# Design review: a minibinder against a RelE/ParE family toxin

The target is a type II toxin-antitoxin system RelE/ParE family toxin from Gammaproteobacteria.

Target sequence: MQSNPVRVSFFRLDSGREPVREWLKSLRKEQRKAIGEDIKTLQFGWPVGMPLVRKLADDLCELRSDIPNGIARTFVTILDDQIVLLHGFVKKTMKIPPKELAVAKRRLARLRS

Starting minibinder sequence: MRELTPDEVIEQLYAYYILFGPDSPEEQELKRASENHPLPDSPELRRLAEEIMEFLRRNTDNLEEFDRKMSRYMEALRRQ

Co-folded model of the target and the binder:
Amino acid sequence: MQSNPVRVSFFRLDSGREPVREWLKSLRKEQRKAIGEDIKTLQFGWPVGMPLVRKLADDLCELRSDIPNGIARTFVTILDDQIVLLHGFVKKTMKIPPKELAVAKRRLARLRS
Amino acid sequence: MRELTPDEVIEQLYAYYILFGPDSPEEQELKRASENHPLPDSPELRRLAEEIMEFLRRNTDNLEEFDRKMSRYMEALRRQ
């Protein structure tokens, strides 16, 4: 029996700061809620693939959200008991800037060390 | 199945509030599932957790207030 959905957590820097939490708080409420609905789909419907989730590497996924007045990307890793939100941003261009992916990869590596 | 610690319940309630807004079905279910969980060991943490639960019962849309309550809770947790 599937008991509880895996929990959702924010990646935490050594300082205690949680950049994705701060990013989500910086968005409009309607935008946050749209991203939240997509995270809920991932939480309860895994495995999930394109168009919502793109697998980028072992243990690294990109959540692809349409939000009011924009497009958001949220990089996540899915562990046994949680979905860790690594990095998020609102797209300003059609391509994902390489620095955004690099941030997510560094945080994933940090989490695994 | 692993039970969430009191701190993990508080953190998950905060995540749900941020992601889904106040009084989401997910928030409600987590509160019900954690109804009989042990309270935090520290009297200070217990008081702060109750303040958060009272805030949630008011069902207000006030992320700034929850942020302040969470900051106090996390600060107290770091001192434990």

All structures and effects described here are predictions from a structural model, plausible but not verified by measurement.

## Methionine 70 to alanine

Changing binder methionine 70 to alanine appears beneficial to predicted binding. This helix 4 position has no lasting contact with the target before or after. Elsewhere, binder Glu8 and Glu11 gain contacts with target Arg7, while binder Leu19 leaves target Val8, so the benefit is probably indirect. This design becomes the baseline.

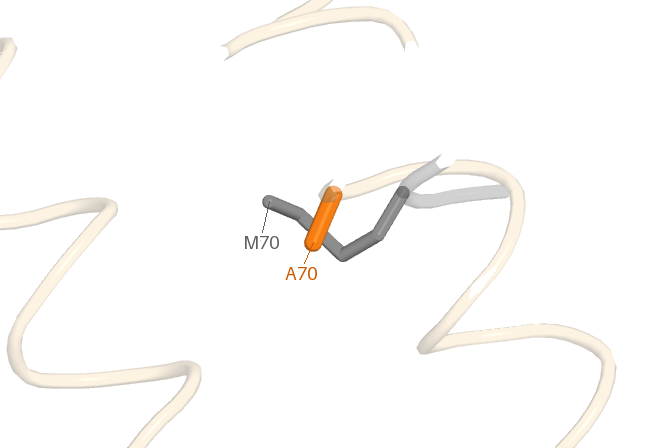
Methionine 70 to alanine, with the old side chain in gray and the new in orange; target residues, blue in close-ups, are too distant to appear here. Here and below, any dashes link polar atoms that lie close in one sampled model; a bond that most other predictions lack is treated as absent in the text.

## Glutamate 8 to aspartate

The glutamate 8 to aspartate mutation compromises predicted affinity for the target. Either residue, in helix 1, rests against target Arg7 and forms a salt bridge with it, and aspartate even avoids a close approach to target Asp81. These contacts do not explain the loss. Glu8 stays.

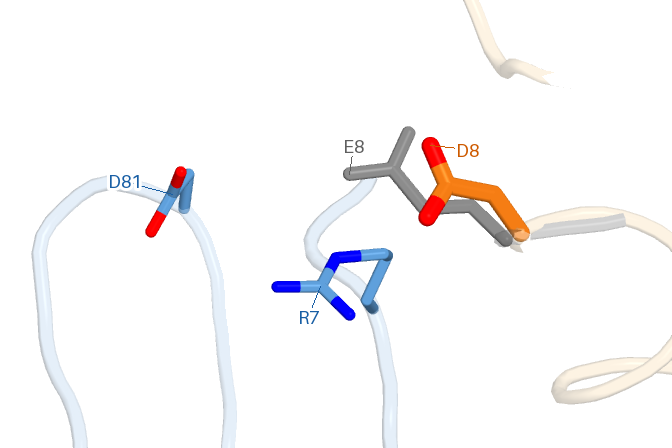
Glutamate 8 to aspartate, beside target Arg7 and Asp81.

## Aspartate 67 to tyrosine

Modelled engagement of the target wanes with aspartate 67 to tyrosine. From helix 4, Asp67 forms salt bridges with target Arg21 and Lys25, whereas tyrosine finds no stable partner. Losing those charge pairs probably outweighs any relief of repulsion from nearby target Glu22. The baseline keeps Asp67.

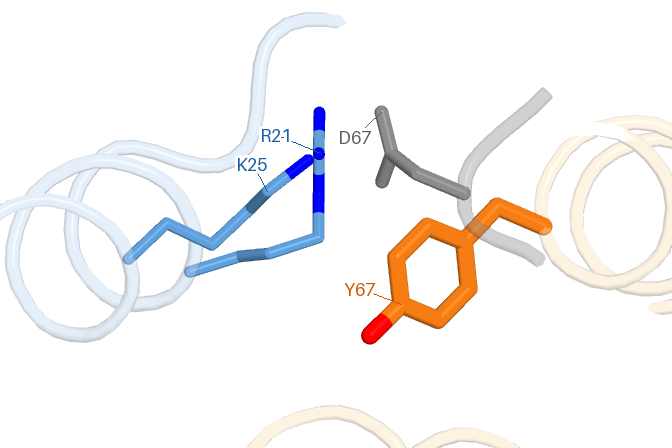
Aspartate 67 to tyrosine, with target Arg21 and Lys25.

## Phenylalanine 20 to leucine

Phenylalanine 20 to leucine appears detrimental to computed binding. The ring, on helix 1, lies across Gly36, Glu37 and Lys40 of a target helix. Leucine reaches only Gly36 and Glu37, and binder Leu63 also loosens from target Lys25. A branched side chain may fit poorly over the shallow surface that a glycine leaves. Phe20 is retained.

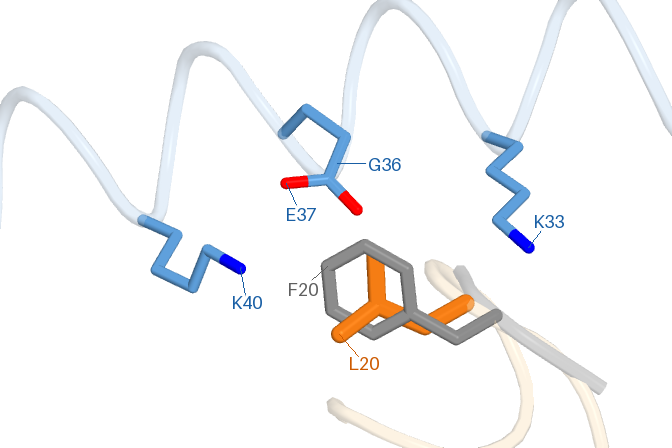
Phenylalanine 20 to leucine, with target Lys33, Gly36, Glu37 and Lys40.

## Tyrosine 14 to arginine

The tyrosine 14 to arginine mutation greatly boosts predicted affinity. Tyr14, in helix 1, leans on target Arg21 and hydrogen bonds to it. Arginine instead forms a salt bridge with target Glu18, despite the like charge of Arg21 nearby. Binder Glu11 also gains a hydrogen bond to target Ser9, and binder Ile18 and Glu64 engage target Lys25.

The new bridge to Glu18 need not be the cause, since removing the tyrosine may itself let the interface settle better. Arg14 joins Ala70 in the baseline.

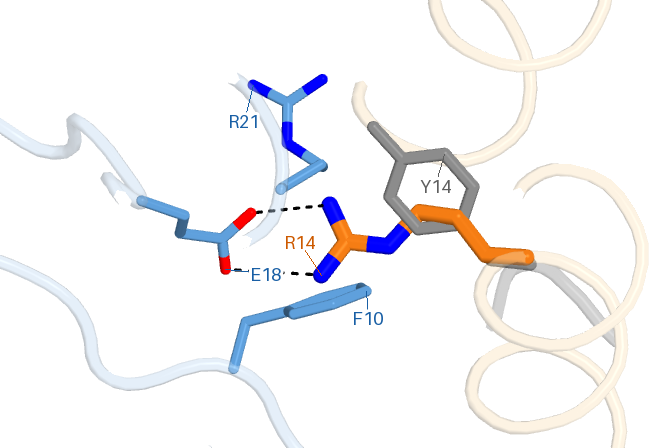
Tyrosine 14 to arginine, among target Phe10, Glu18 and Arg21.

## Phenylalanine 20 to arginine

Engagement by the phenylalanine 20 to arginine variant is predicted to weaken. Arginine hydrogen bonds to target Gln43 and the Gly36 backbone, but gives up the ring's packing over Gly36 and Glu37 and sets a positive charge against Lys40. The polar gains seem a poor trade for nonpolar cover, and the mutation is dropped.

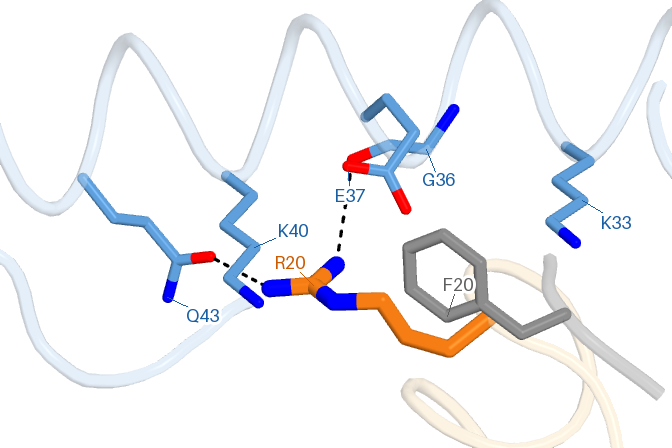
Phenylalanine 20 to arginine, with target Gly36, Glu37, Lys40 and Gln43.

## Serine 71 to threonine

Serine 71 to threonine appears inconsequential for modelled binding. Both residues only graze target Arg21 from helix 4, so the added methyl group probably has little to act on. The baseline is unchanged.

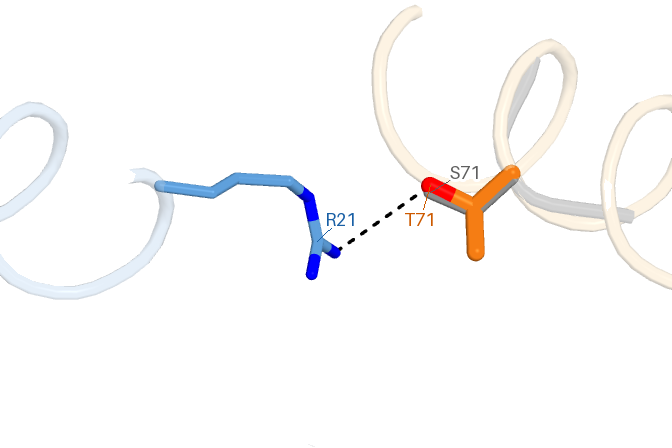
Serine 71 to threonine, near target Arg21.

## Aspartate 61 to glutamine

The aspartate 61 to glutamine mutation lowers expected affinity. Asp61, in a binder loop, pairs with target Lys29. Neutral glutamine holds no consistent contact, and binder Asp67 also loses its packing against target Arg21. The loop's salt bridge seems to contribute, and Asp61 stays.

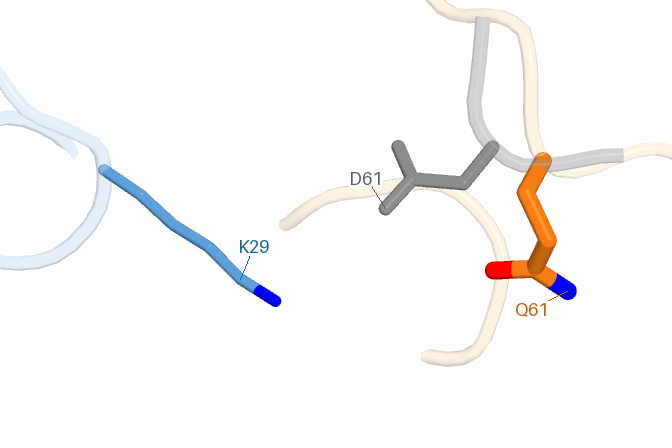
Aspartate 61 to glutamine, with target Lys29.

## Alanine 15 to valine

Predicted engagement persists essentially unchanged with alanine 15 to valine. Ala15, in helix 1, sits against target Phe10, and the larger valine reaches Val8 as well. That gain may be offset by the contacts that binder Glu11 loses with target Ser9 and binder Ile18 with target Lys25. The baseline keeps alanine.

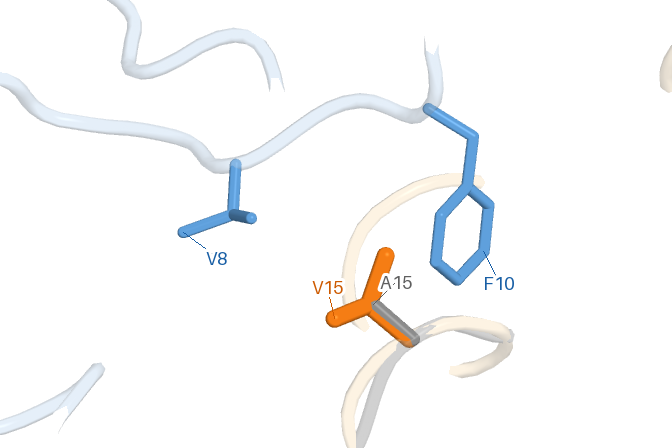
Alanine 15 to valine, beside target Val8 and Phe10.

## Arginine 78 to alanine

Arginine 78 to alanine appears to make little difference to computed binding. Arg78, in helix 4, lies against target Arg12, which alanine hardly reaches. Packing and charge repulsion disappear together and may roughly cancel. The mutation is not carried forward.

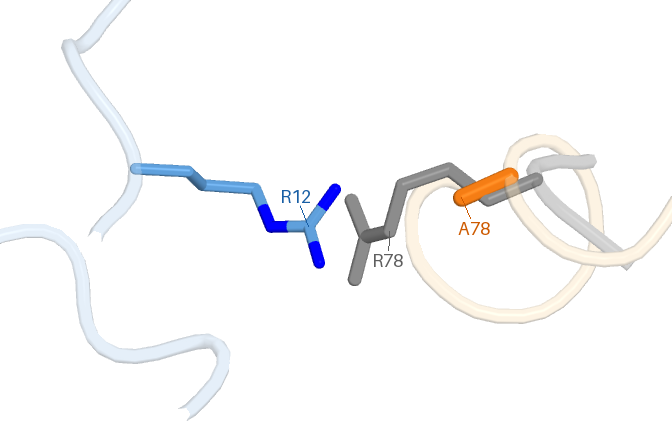
Arginine 78 to alanine, with target Arg12.

## Arginine 14 to histidine

The arginine 14 to histidine mutation spares predicted affinity. Histidine gives up the salt bridge to target Glu18 and only brushes Arg21, while binder Ile18 slips off target Lys25. The bridge therefore looks dispensable, which suggests that the earlier gain here owes much to removing tyrosine. Arg14 remains in the baseline.

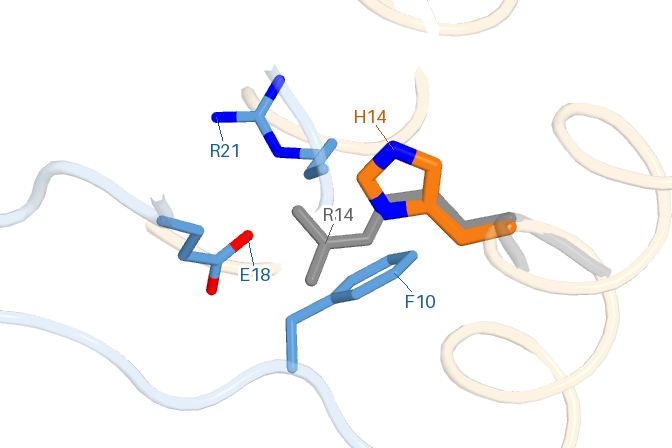
Arginine 14 to histidine, among target Phe10, Glu18 and Arg21.

## Phenylalanine 20 to methionine

Modelled engagement by the phenylalanine 20 to methionine variant holds about steady. Methionine still covers target Gly36 and Glu37, and trades Lys40 for Lys33. Leucine loses Lys40 without such a replacement, so the breadth of nonpolar contact may matter more than which lysine is reached. Phe20 stays.

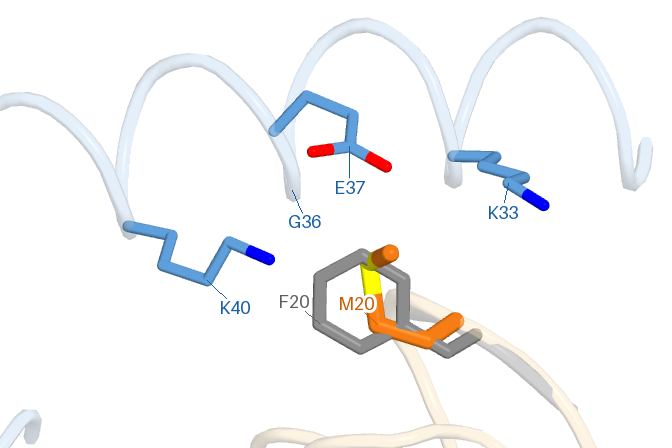
Phenylalanine 20 to methionine, with target Lys33, Gly36, Glu37 and Lys40.

## Glutamate 11 to tryptophan

Glutamate 11 to tryptophan appears severely detrimental to predicted binding. From helix 1, Glu11 makes a salt bridge with Arg7 and a hydrogen bond with Ser9, both on a target strand. Tryptophan merely rests against Arg7. Bulk apparently cannot replace these polar pairings, and the baseline keeps Glu11.

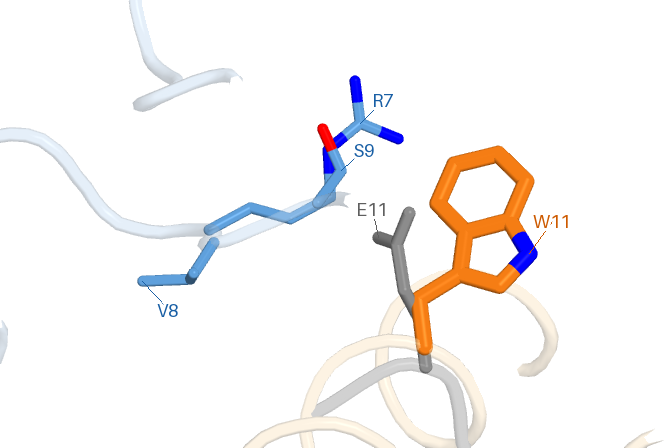
Glutamate 11 to tryptophan, along target Arg7, Val8 and Ser9.

## Glutamine 12 to phenylalanine

The glutamine 12 to phenylalanine mutation sharply compromises computed affinity. Gln12, in helix 1, lies against target Arg7 and hydrogen bonds to the Val8 backbone. The ring spreads over target Pro5, Val6 and Arg7 but cannot make that bond, and binder Glu11 loses its own to target Ser9. Hydrogen bonding to this strand seems worth more than wider packing. Gln12 is retained.

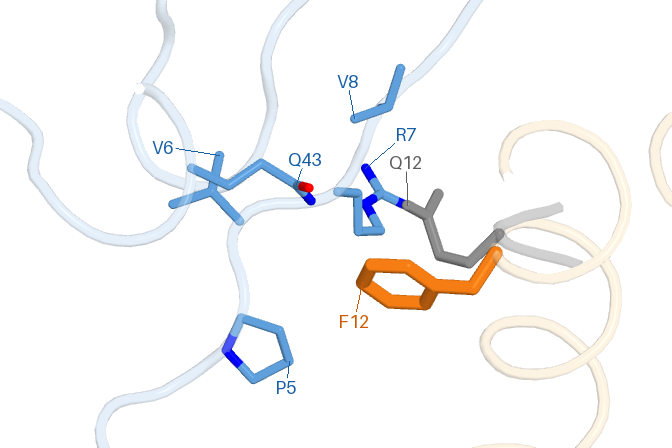
Glutamine 12 to phenylalanine, with target Pro5, Val6, Arg7, Val8 and Gln43.

## Glutamine 12 to glutamate

Predicted engagement falls steeply with glutamine 12 to glutamate. This design cannot be placed reliably on the target, so its contacts are unknown. Glutamate has nearly the shape of glutamine but lacks its hydrogen bond donor, which the backbone of target Val8 may require. The baseline again keeps Gln12.

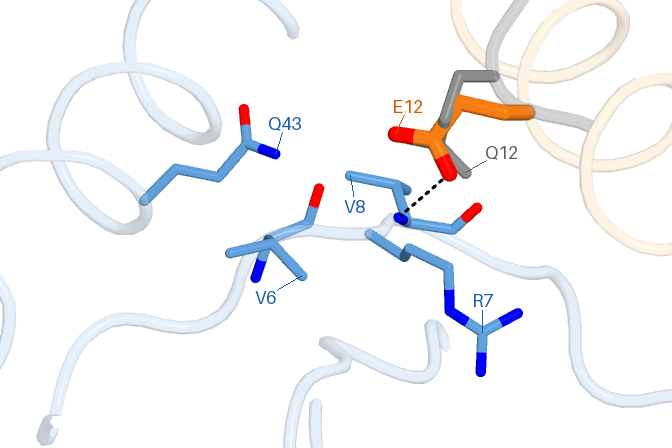
Glutamine 12 to glutamate, with target Val6, Arg7, Val8 and Gln43.

## Leucine 63 to valine

Leucine 63 to valine appears neutral for modelled binding. In the baseline, Leu63 of helix 4 only skims target Lys25 and Arg32. Valine settles against Lys25, and binder Arg14 and Ser71 gain contacts with target Arg21, but binder Ile18 leaves target Leu24. The shifts may balance out, and Leu63 stays.

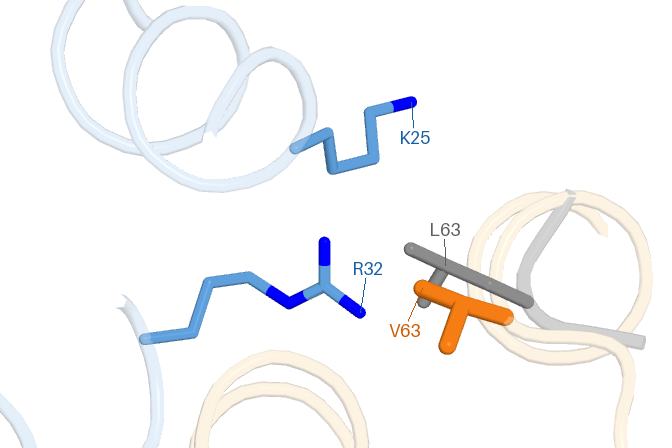
Leucine 63 to valine, near target Lys25 and Arg32.

## Leucine 4 to glutamine

The leucine 4 to glutamine mutation greatly reduces expected affinity. Leu4, in the loop before helix 1, nestles against target Val6 and Arg7. Glutamine retains only a faint contact with Arg7, and the bond from binder Glu11 to target Ser9 disappears. A hydrophobic side chain probably helps seat this end of the binder. The mutation is discarded.

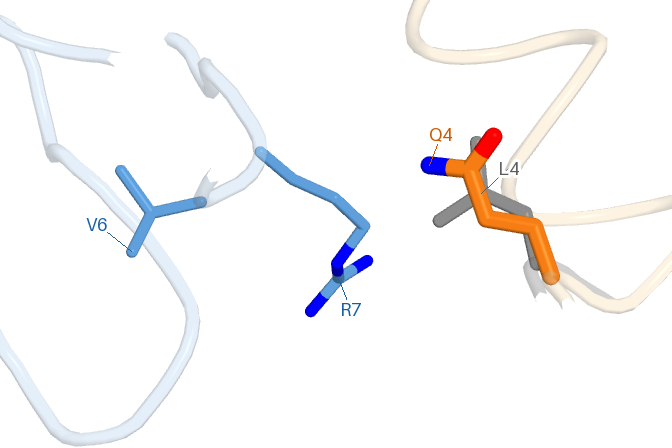
Leucine 4 to glutamine, beside target Val6 and Arg7.

## Methionine 70 to alanine with tyrosine 14 to arginine

The best design carries these two mutations. It is predicted to bind far better than the starting design, and its interface is modelled with confidence.

Final sequence: MRELTPDEVIEQLRAYYILFGPDSPEEQELKRASENHPLPDSPELRRLAEEIMEFLRRNTDNLEEFDRKASRYMEALRRQ

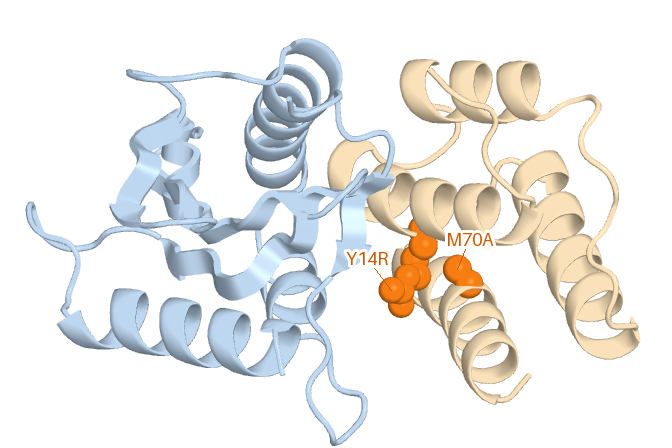
The final complex, with the target in pale blue, the binder in pale orange, and the side chains from tyrosine 14 to arginine and methionine 70 to alanine as orange spheres.

## What this target wants from a binder

Along target Val6 to Ser9, the predictions favor a hydrophobic residue at binder position 4, glutamate at 11 and glutamine at 12, where mutations cause the largest losses. They also prefer glutamate to aspartate at 8. Facing target Arg21, Lys25 and Lys29, they favor acidic side chains at binder positions 61 and 67. Over target Gly36, they favor a broad or long nonpolar residue at binder position 20, either phenylalanine or methionine.

Arginine and histidine fare about equally at binder position 14, and alanine is preferred to methionine at 70, probably for indirect reasons. Positions 15, 63, 71 and 78 each tolerate the one mutation tried. The predictions argue against tyrosine at 14, leucine or arginine at 20, glutamine at 4 and glutamate at 12, and against trading the polar contacts at 11, 12 or 67 for aromatic bulk.